The surface this nanobody covered was a stretch of beta strands and an adjoining loop, with aromatic and aliphatic side chains in the middle and charged ones around the rim. It belongs to a T9SS type B sorting domain-containing protein from Flavobacterium. Every structure and binding effect I describe was computed, and none was measured.

The target sequence: MLIIRITVYDNKGCATVTIPVTVINYPNYFTPNGDDHNEFWNIGDLEKDPNAKNYIFDRYGKLLKQIKPSRSSGWDGTMNAQQLPSTDYWFTVTYTENGEIKEFKAHFSLKR

The starting nanobody: EVQLVESGGGLVQAGGSLRLSCVASGIIDSYGVMAWYRQPPGNERDWVATIIRKDKNYADSVKGRFTVSRDNAKNTLYLQMNSLEPEDTATYYCWDTDNDIWGQGTLVTVSS

Modelled complex:
């Protein structure tokens, strides 16, 4: 997880506020095809946040899976034991930053 | 030990409106995902709507007619159903995805 800083200056060139911005790294795809490589998808960068939750949706916004951010487990591309199609999926991850609940939304590809 | 109780169902003529309520008794993660599902007679439960914080998504069959909302101060999830059709006849359930609990359901019957 990368934190970058944005500083806003007044018209005299003096810094008046610095805003940290969190950058979350996540995999853009996974390949759940039974070869023991890239068999699950998750966000490892947030593993350290015990309150973080990762919600995976289809293109319509139906919840497919709720998972905890982890480097060692994740979504296997199934719902109710049925393999889902090779296409794009969306996620919302909620996490804690500076005592506040934040969210990040993006998408990734399931490739078989 | 969270419990969910749906209410607001009933008999309504096609073209009518109903508002369903789902009241939670217990601690709900106000940042978590809640959903409405419905089970038409003799069929499986079908997804209707999902809400996460302020983001709302709908099944194509109800888009533009139904609106999901939540009032965190009252621990209540709502489903406003407009322009009801006989095909909307079903038992409607709310789902708290984080606790994996369902309400008992409320029956909606839409007559032609």

Numbering runs sequentially along each chain, without an antibody scheme. Some numbers coincide: K53, Y55 and F57 are the target's, while R53, D55 and N57 are the binder's. Each mutant was made from the best design so far, which I call the template, and compared with it.

We begin in CDR2 with R53Y/D55F. Binder R53 had lain against target E103 and formed a salt bridge with it, while D55 had paired with target K105, close to the like charge of E103. Predicted binding was greatly diminished, and the template stayed. The mutant could not be placed reliably on the target. Aromatic rings cannot replace ion pairs, which may explain the loss, though neither substitution was isolated.

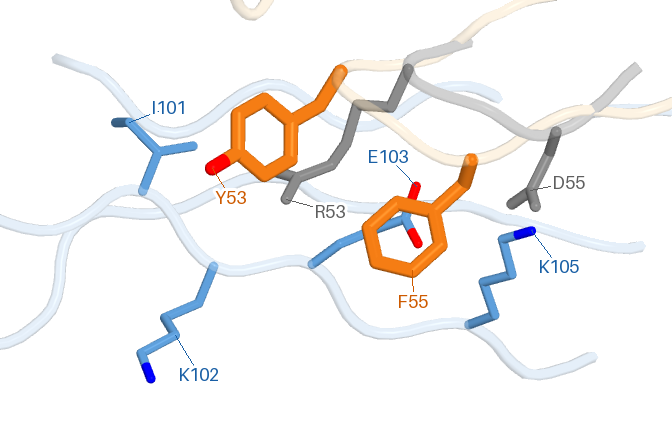
R53Y/D55F near target I101, K102, E103 and K105, with old side chains in gray, new ones in orange and target residues in blue. Each close-up shows one of several predicted models, with close polar atoms joined by dashes; the discussion ignores those that don't recur across predictions.

Next came I52R/T97G. In CDR2, I52 had rested on target Y55 and T92, and in CDR3, T97 had rested on target L63. As far as predicted binding went, the pair was beneficial, and it became the template. R52 kept the contact with Y55 and bridged to target E103, although it came near the positive K105. G97 only grazed L63 and Q66. Elsewhere, binder V33 reached target F57, binder N57 reached target Y60, and binder D55 was no longer close to E103. Better charge pairing or the room left by glycine could have helped.

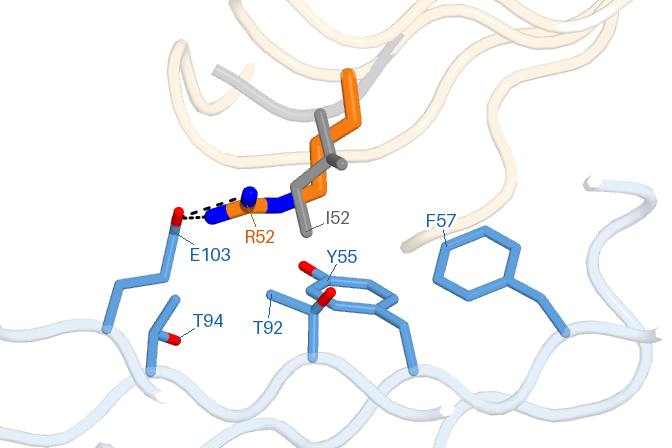
I52R with target Y55, F57, T92, T94 and E103.

In N57I/R53Q, the binder gave up an asparagine lying on target Y60 and G61 and the arginine paired with target E103. This rendered it far less sticky in the prediction, and neither substitution was kept. No trustworthy pose emerged. Glutamine lacks the charge and isoleucine cannot hydrogen bond through its side chain, so either might have been responsible.

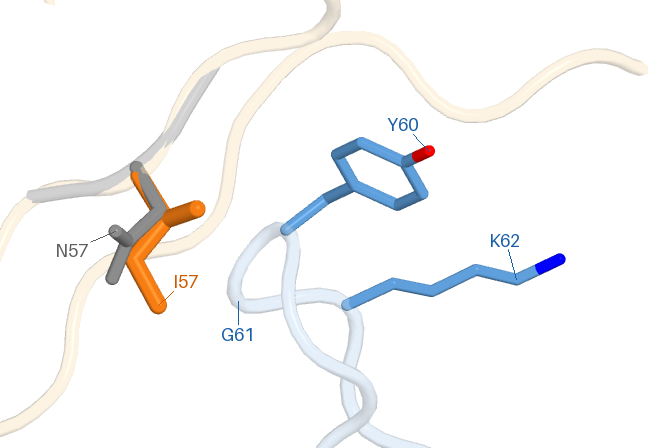
N57I, laid onto the earlier design's pose, with target Y60, G61 and K62.

R52L replaced the arginine that had touched target Y55 and sat between the charges of E103 and K105. Modelled target engagement improved, and leucine entered the template alongside G97. L52 nestled against target Y55, F57 and T92. The gain came even though its salt bridge was gone, binder D55 was again near E103, and the new contacts of V33 with F57 and N57 with Y60 had lapsed. I infer that fitting this largely nonpolar patch was worth more than the extra ion pair.

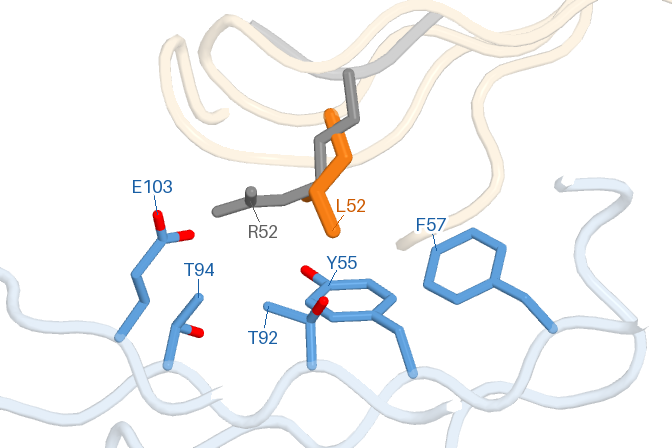
R52L with target Y55, F57, T92, T94 and E103.

D29Q/V33D took us to CDR1, where D29 had formed a salt bridge with target K53 and V33 had sat on target Y55 and L63. Computed binding was sharply diminished, so the template stood. There was no dependable complex to inspect. The mutant both removed a charge from the rim and put one against nonpolar side chains, and either could be costly.

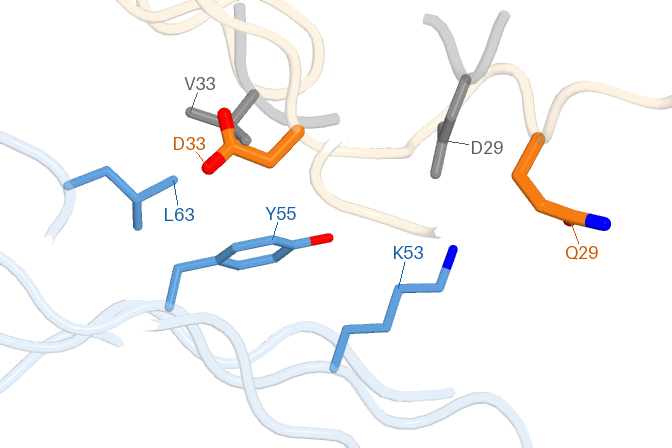
D29Q/V33D with target K53, Y55 and L63.

Then came T50S/G97V. Binder T50 had hydrogen bonded to the backbone of target G61, and G97 had scarcely reached L63 and Q66. For predicted binding the combination was detrimental, and it was dropped. V97 did settle on L63 and Q66, and binder D98 gained a hydrogen bond to Q66. But S50 held no steady contact, and binder V33 lost L63. The valine may have displaced a neighbor, or the serine may have been too small to stay engaged.

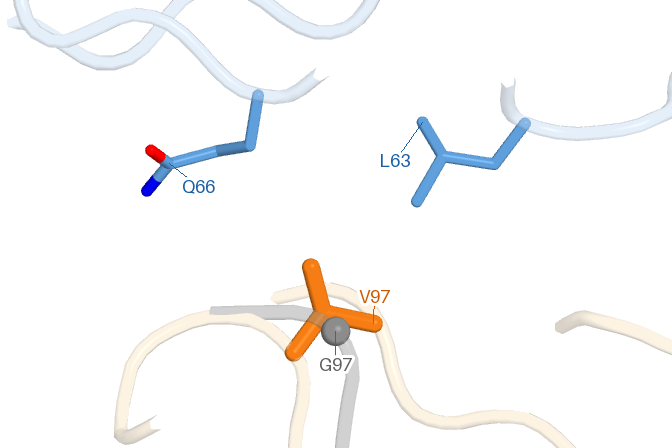
G97V with target L63 and Q66.

D29Y/L52V altered the aspartate paired with target K53 and the leucine lying on target Y55, F57 and T92. The binder came out much less sticky in the model, and the template was retained. Its position on the target was left uncertain. Tyrosine gave up the salt bridge, and valine may have been too short to fill the patch, but I cannot divide the blame.

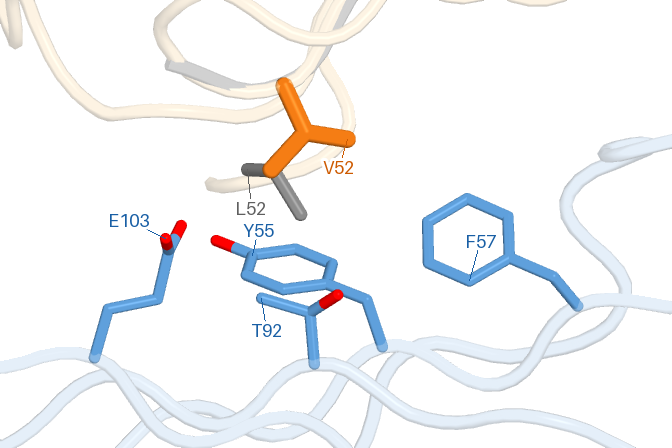
L52V with target Y55, F57, T92 and E103.

D98T was a single substitution in CDR3. The aspartate had formed a salt bridge with target K53, and had both leaned on and hydrogen bonded to target Y55. Predicted engagement was reduced, so D98 stayed. Threonine merely brushed K53 and Q66, and binder T50 lost its hydrogen bond to target G61. The carboxylate seems to have served the lysine and the tyrosine together, which a short neutral side chain could not do.

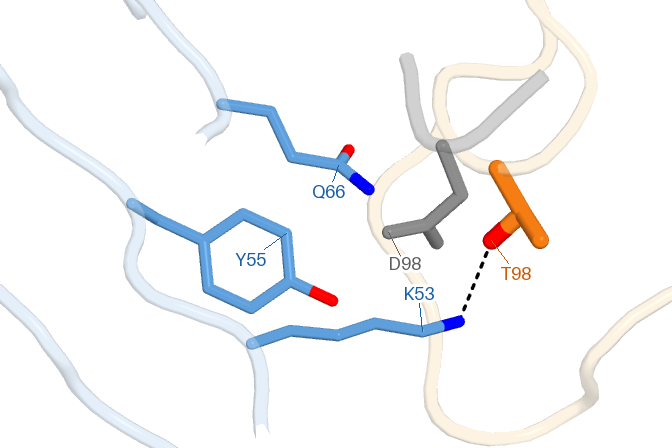
D98T with target K53, Y55 and Q66.

With T50L/W95Y we return to the threonine bonded to the target's G61 backbone, along with a CDR3 tryptophan that had lain on target L63. Predicted binding was enhanced, and both substitutions joined the template. L50 packed against target F57, K62 and L63, whereas Y95 hardly touched L63. Binder N57 now supplied a hydrogen bond to the G61 backbone. Plausibly leucine covered more nonpolar surface while asparagine took over the polar job, although the smaller ring at 95 may also have made room.

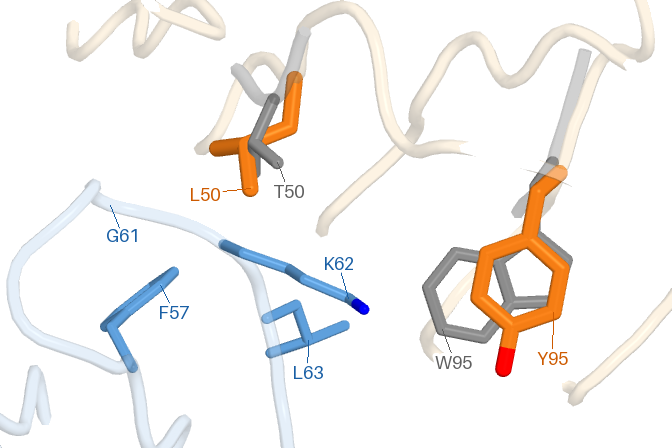
T50L/W95Y with target F57, G61, K62 and L63.

Y31H changed a CDR1 tyrosine that had rested on target I101. As far as modelled binding went, it was about neutral, and the template kept its tyrosine. Histidine rested on I101 too, suggesting that either ring could cover this spot.

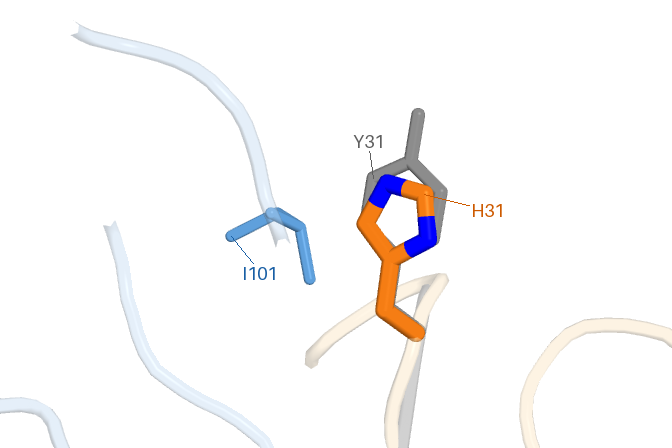
Y31H with target I101.

Y31K/D98A changed that same tyrosine on I101, together with the aspartate that had held target K53 and Y55. It left the binder far less sticky by prediction and was set aside. The model found no convincing arrangement for the two proteins. Losing the carboxylate fitted what we saw with D98T, but a lysine beside the nonpolar I101 could have added to the cost.

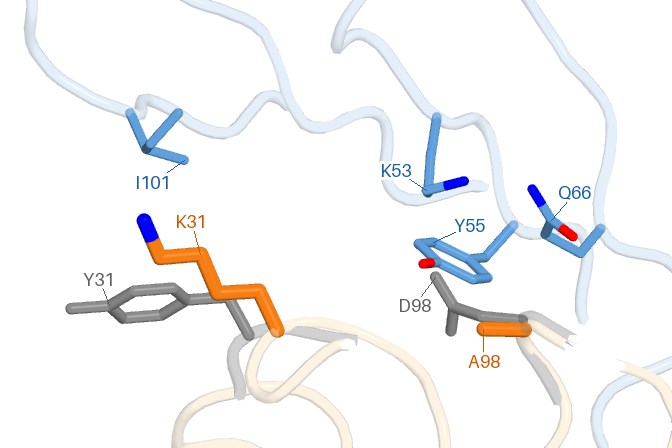
Y31K/D98A with target K53, Y55, Q66 and I101.

In L52M/R53T, the outgoing leucine had covered target Y55, F57 and T92, and the outgoing arginine had paired with target E103. Computed engagement fell relative to the template, which was kept. Methionine reached the same residues as leucine, but T53 made only glancing contact with E103, and binder V33 slipped off target L63. The missing salt bridge is the likelier cause, though methionine was not tested alone.

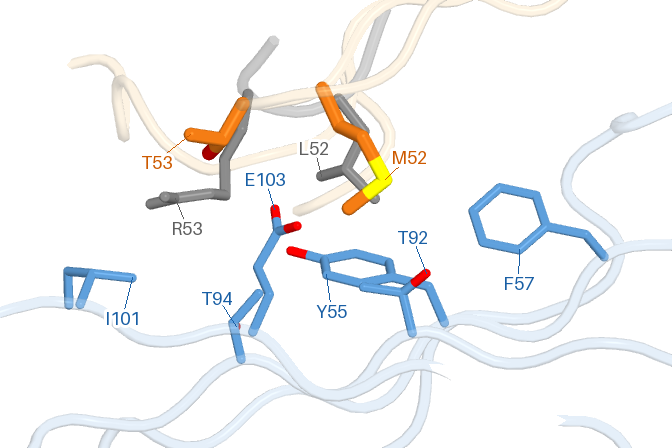
L52M/R53T with target Y55, F57, T92, T94, I101 and E103.

V33L/L52Y enlarged two central side chains. V33 had touched target Y55 and L63, and L52 had touched Y55, F57 and T92. Predicted binding was severely diminished, and neither went forward. Without a credible pose I can only suggest crowding, since both larger residues would have had to fit around the same target tyrosine.

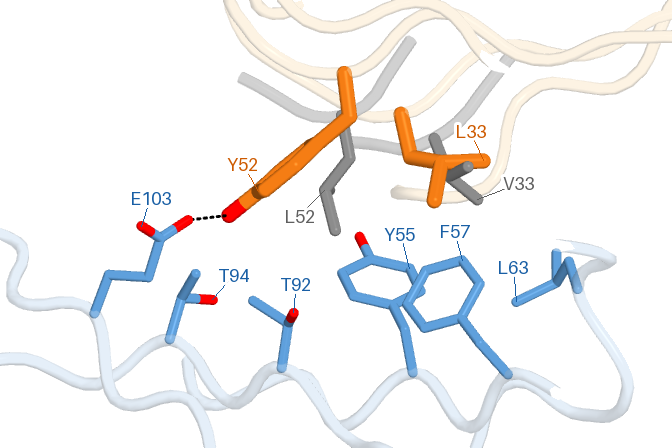
V33L/L52Y with target Y55, F57, L63, T92, T94 and E103.

L50M/R53Y replaced the leucine on target F57, K62 and L63 and the arginine bridging to target E103. For binding as modelled, this was detrimental, and the template held. M50 retained only F57, while Y53 lay against target I101 and E103 without an ion pair. Both positions had given something up, so either could account for the decline.

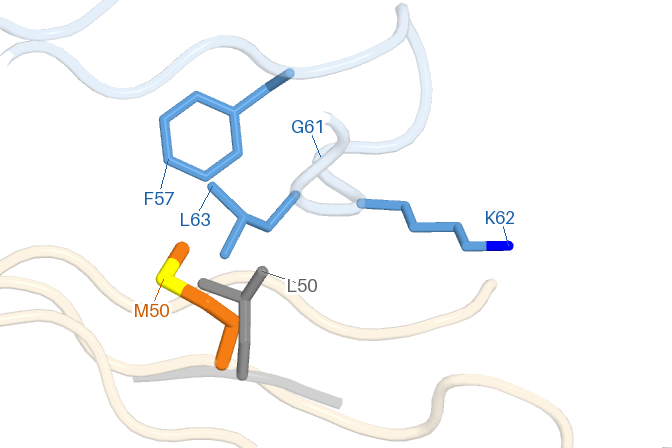
L50M with target F57, G61, K62 and L63.

L50M was then tried by itself, again replacing the leucine that spanned target F57, K62 and L63. It made the binder less sticky in the prediction, so L50 remained. Methionine again touched only F57. This substitution was thus enough to cause a decline, probably because the branched leucine fitted against the target loop better than an unbranched, flexible chain.

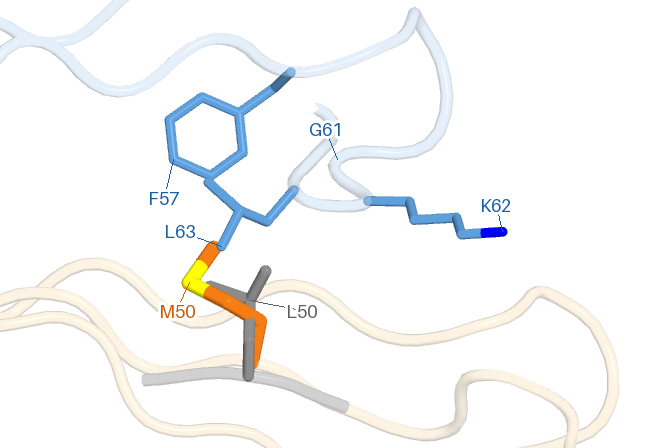
L50M alone, with target F57, G61, K62 and L63.

R53K/D98L changed the arginine paired with target E103 and the aspartate engaged with target K53 and Y55. Predicted engagement was greatly reduced, and the template was unchanged. The mutant had no well-defined position on the target. Lysine preserved the positive charge whereas leucine erased the negative one, so I suspect D98L, without being able to clear R53K.

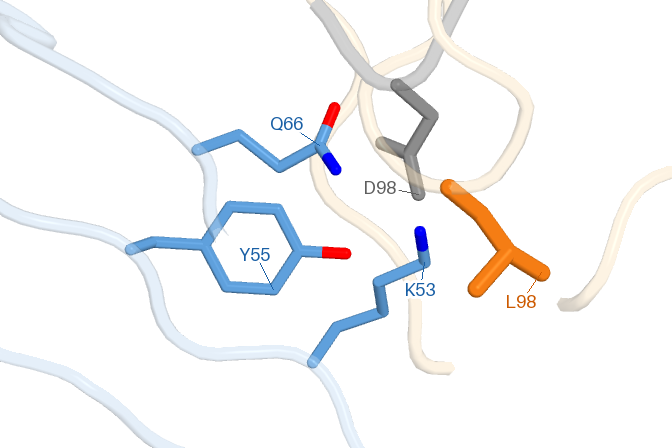
D98L with target K53, Y55 and Q66.

The best design overall was therefore the template established by T50L/W95Y, which differed from the start by T50L/I52L/W95Y/T97G. It was predicted to bind far better than the starting nanobody, with moderate confidence in the modelled interface.

Its sequence: EVQLVESGGGLVQAGGSLRLSCVASGIIDSYGVMAWYRQPPGNERDWVALILRKDKNYADSVKGRFTVSRDNAKNTLYLQMNSLEPEDTATYYCYDGDNDIWGQGTLVTVSS

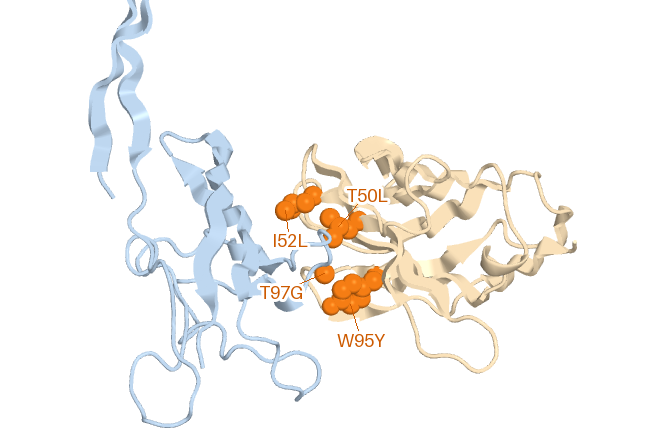
The whole final complex, with the target in pale blue, the binder in pale orange and the side chains that differ from the start as orange spheres.

So what did this target want? The predictions favored medium-sized nonpolar side chains in the center: leucine at binder position 50 against target F57, K62 and L63, leucine at 52 against Y55, F57 and T92, and valine at 33 against Y55 and L63. Beside them, binder W47 and N57 met the target loop, with N57 bonding to its backbone, and either tyrosine or histidine at 31 covered target I101. Y95 and G97 made little contact, and each arrived with another substitution, so their own value remained unclear.

Around the rim, the predictions favored complementary charges. The clearest case was binder D98 against target K53 and Y55. Binder R53 with target E103, D29 with K53, and D55 with K105 also looked worth keeping, although those positions were only changed in double mutants. The predictions argued against neutralizing these charges and against methionine at 50, and, less directly, against putting a charge at 33 or crowding target Y55 with larger side chains.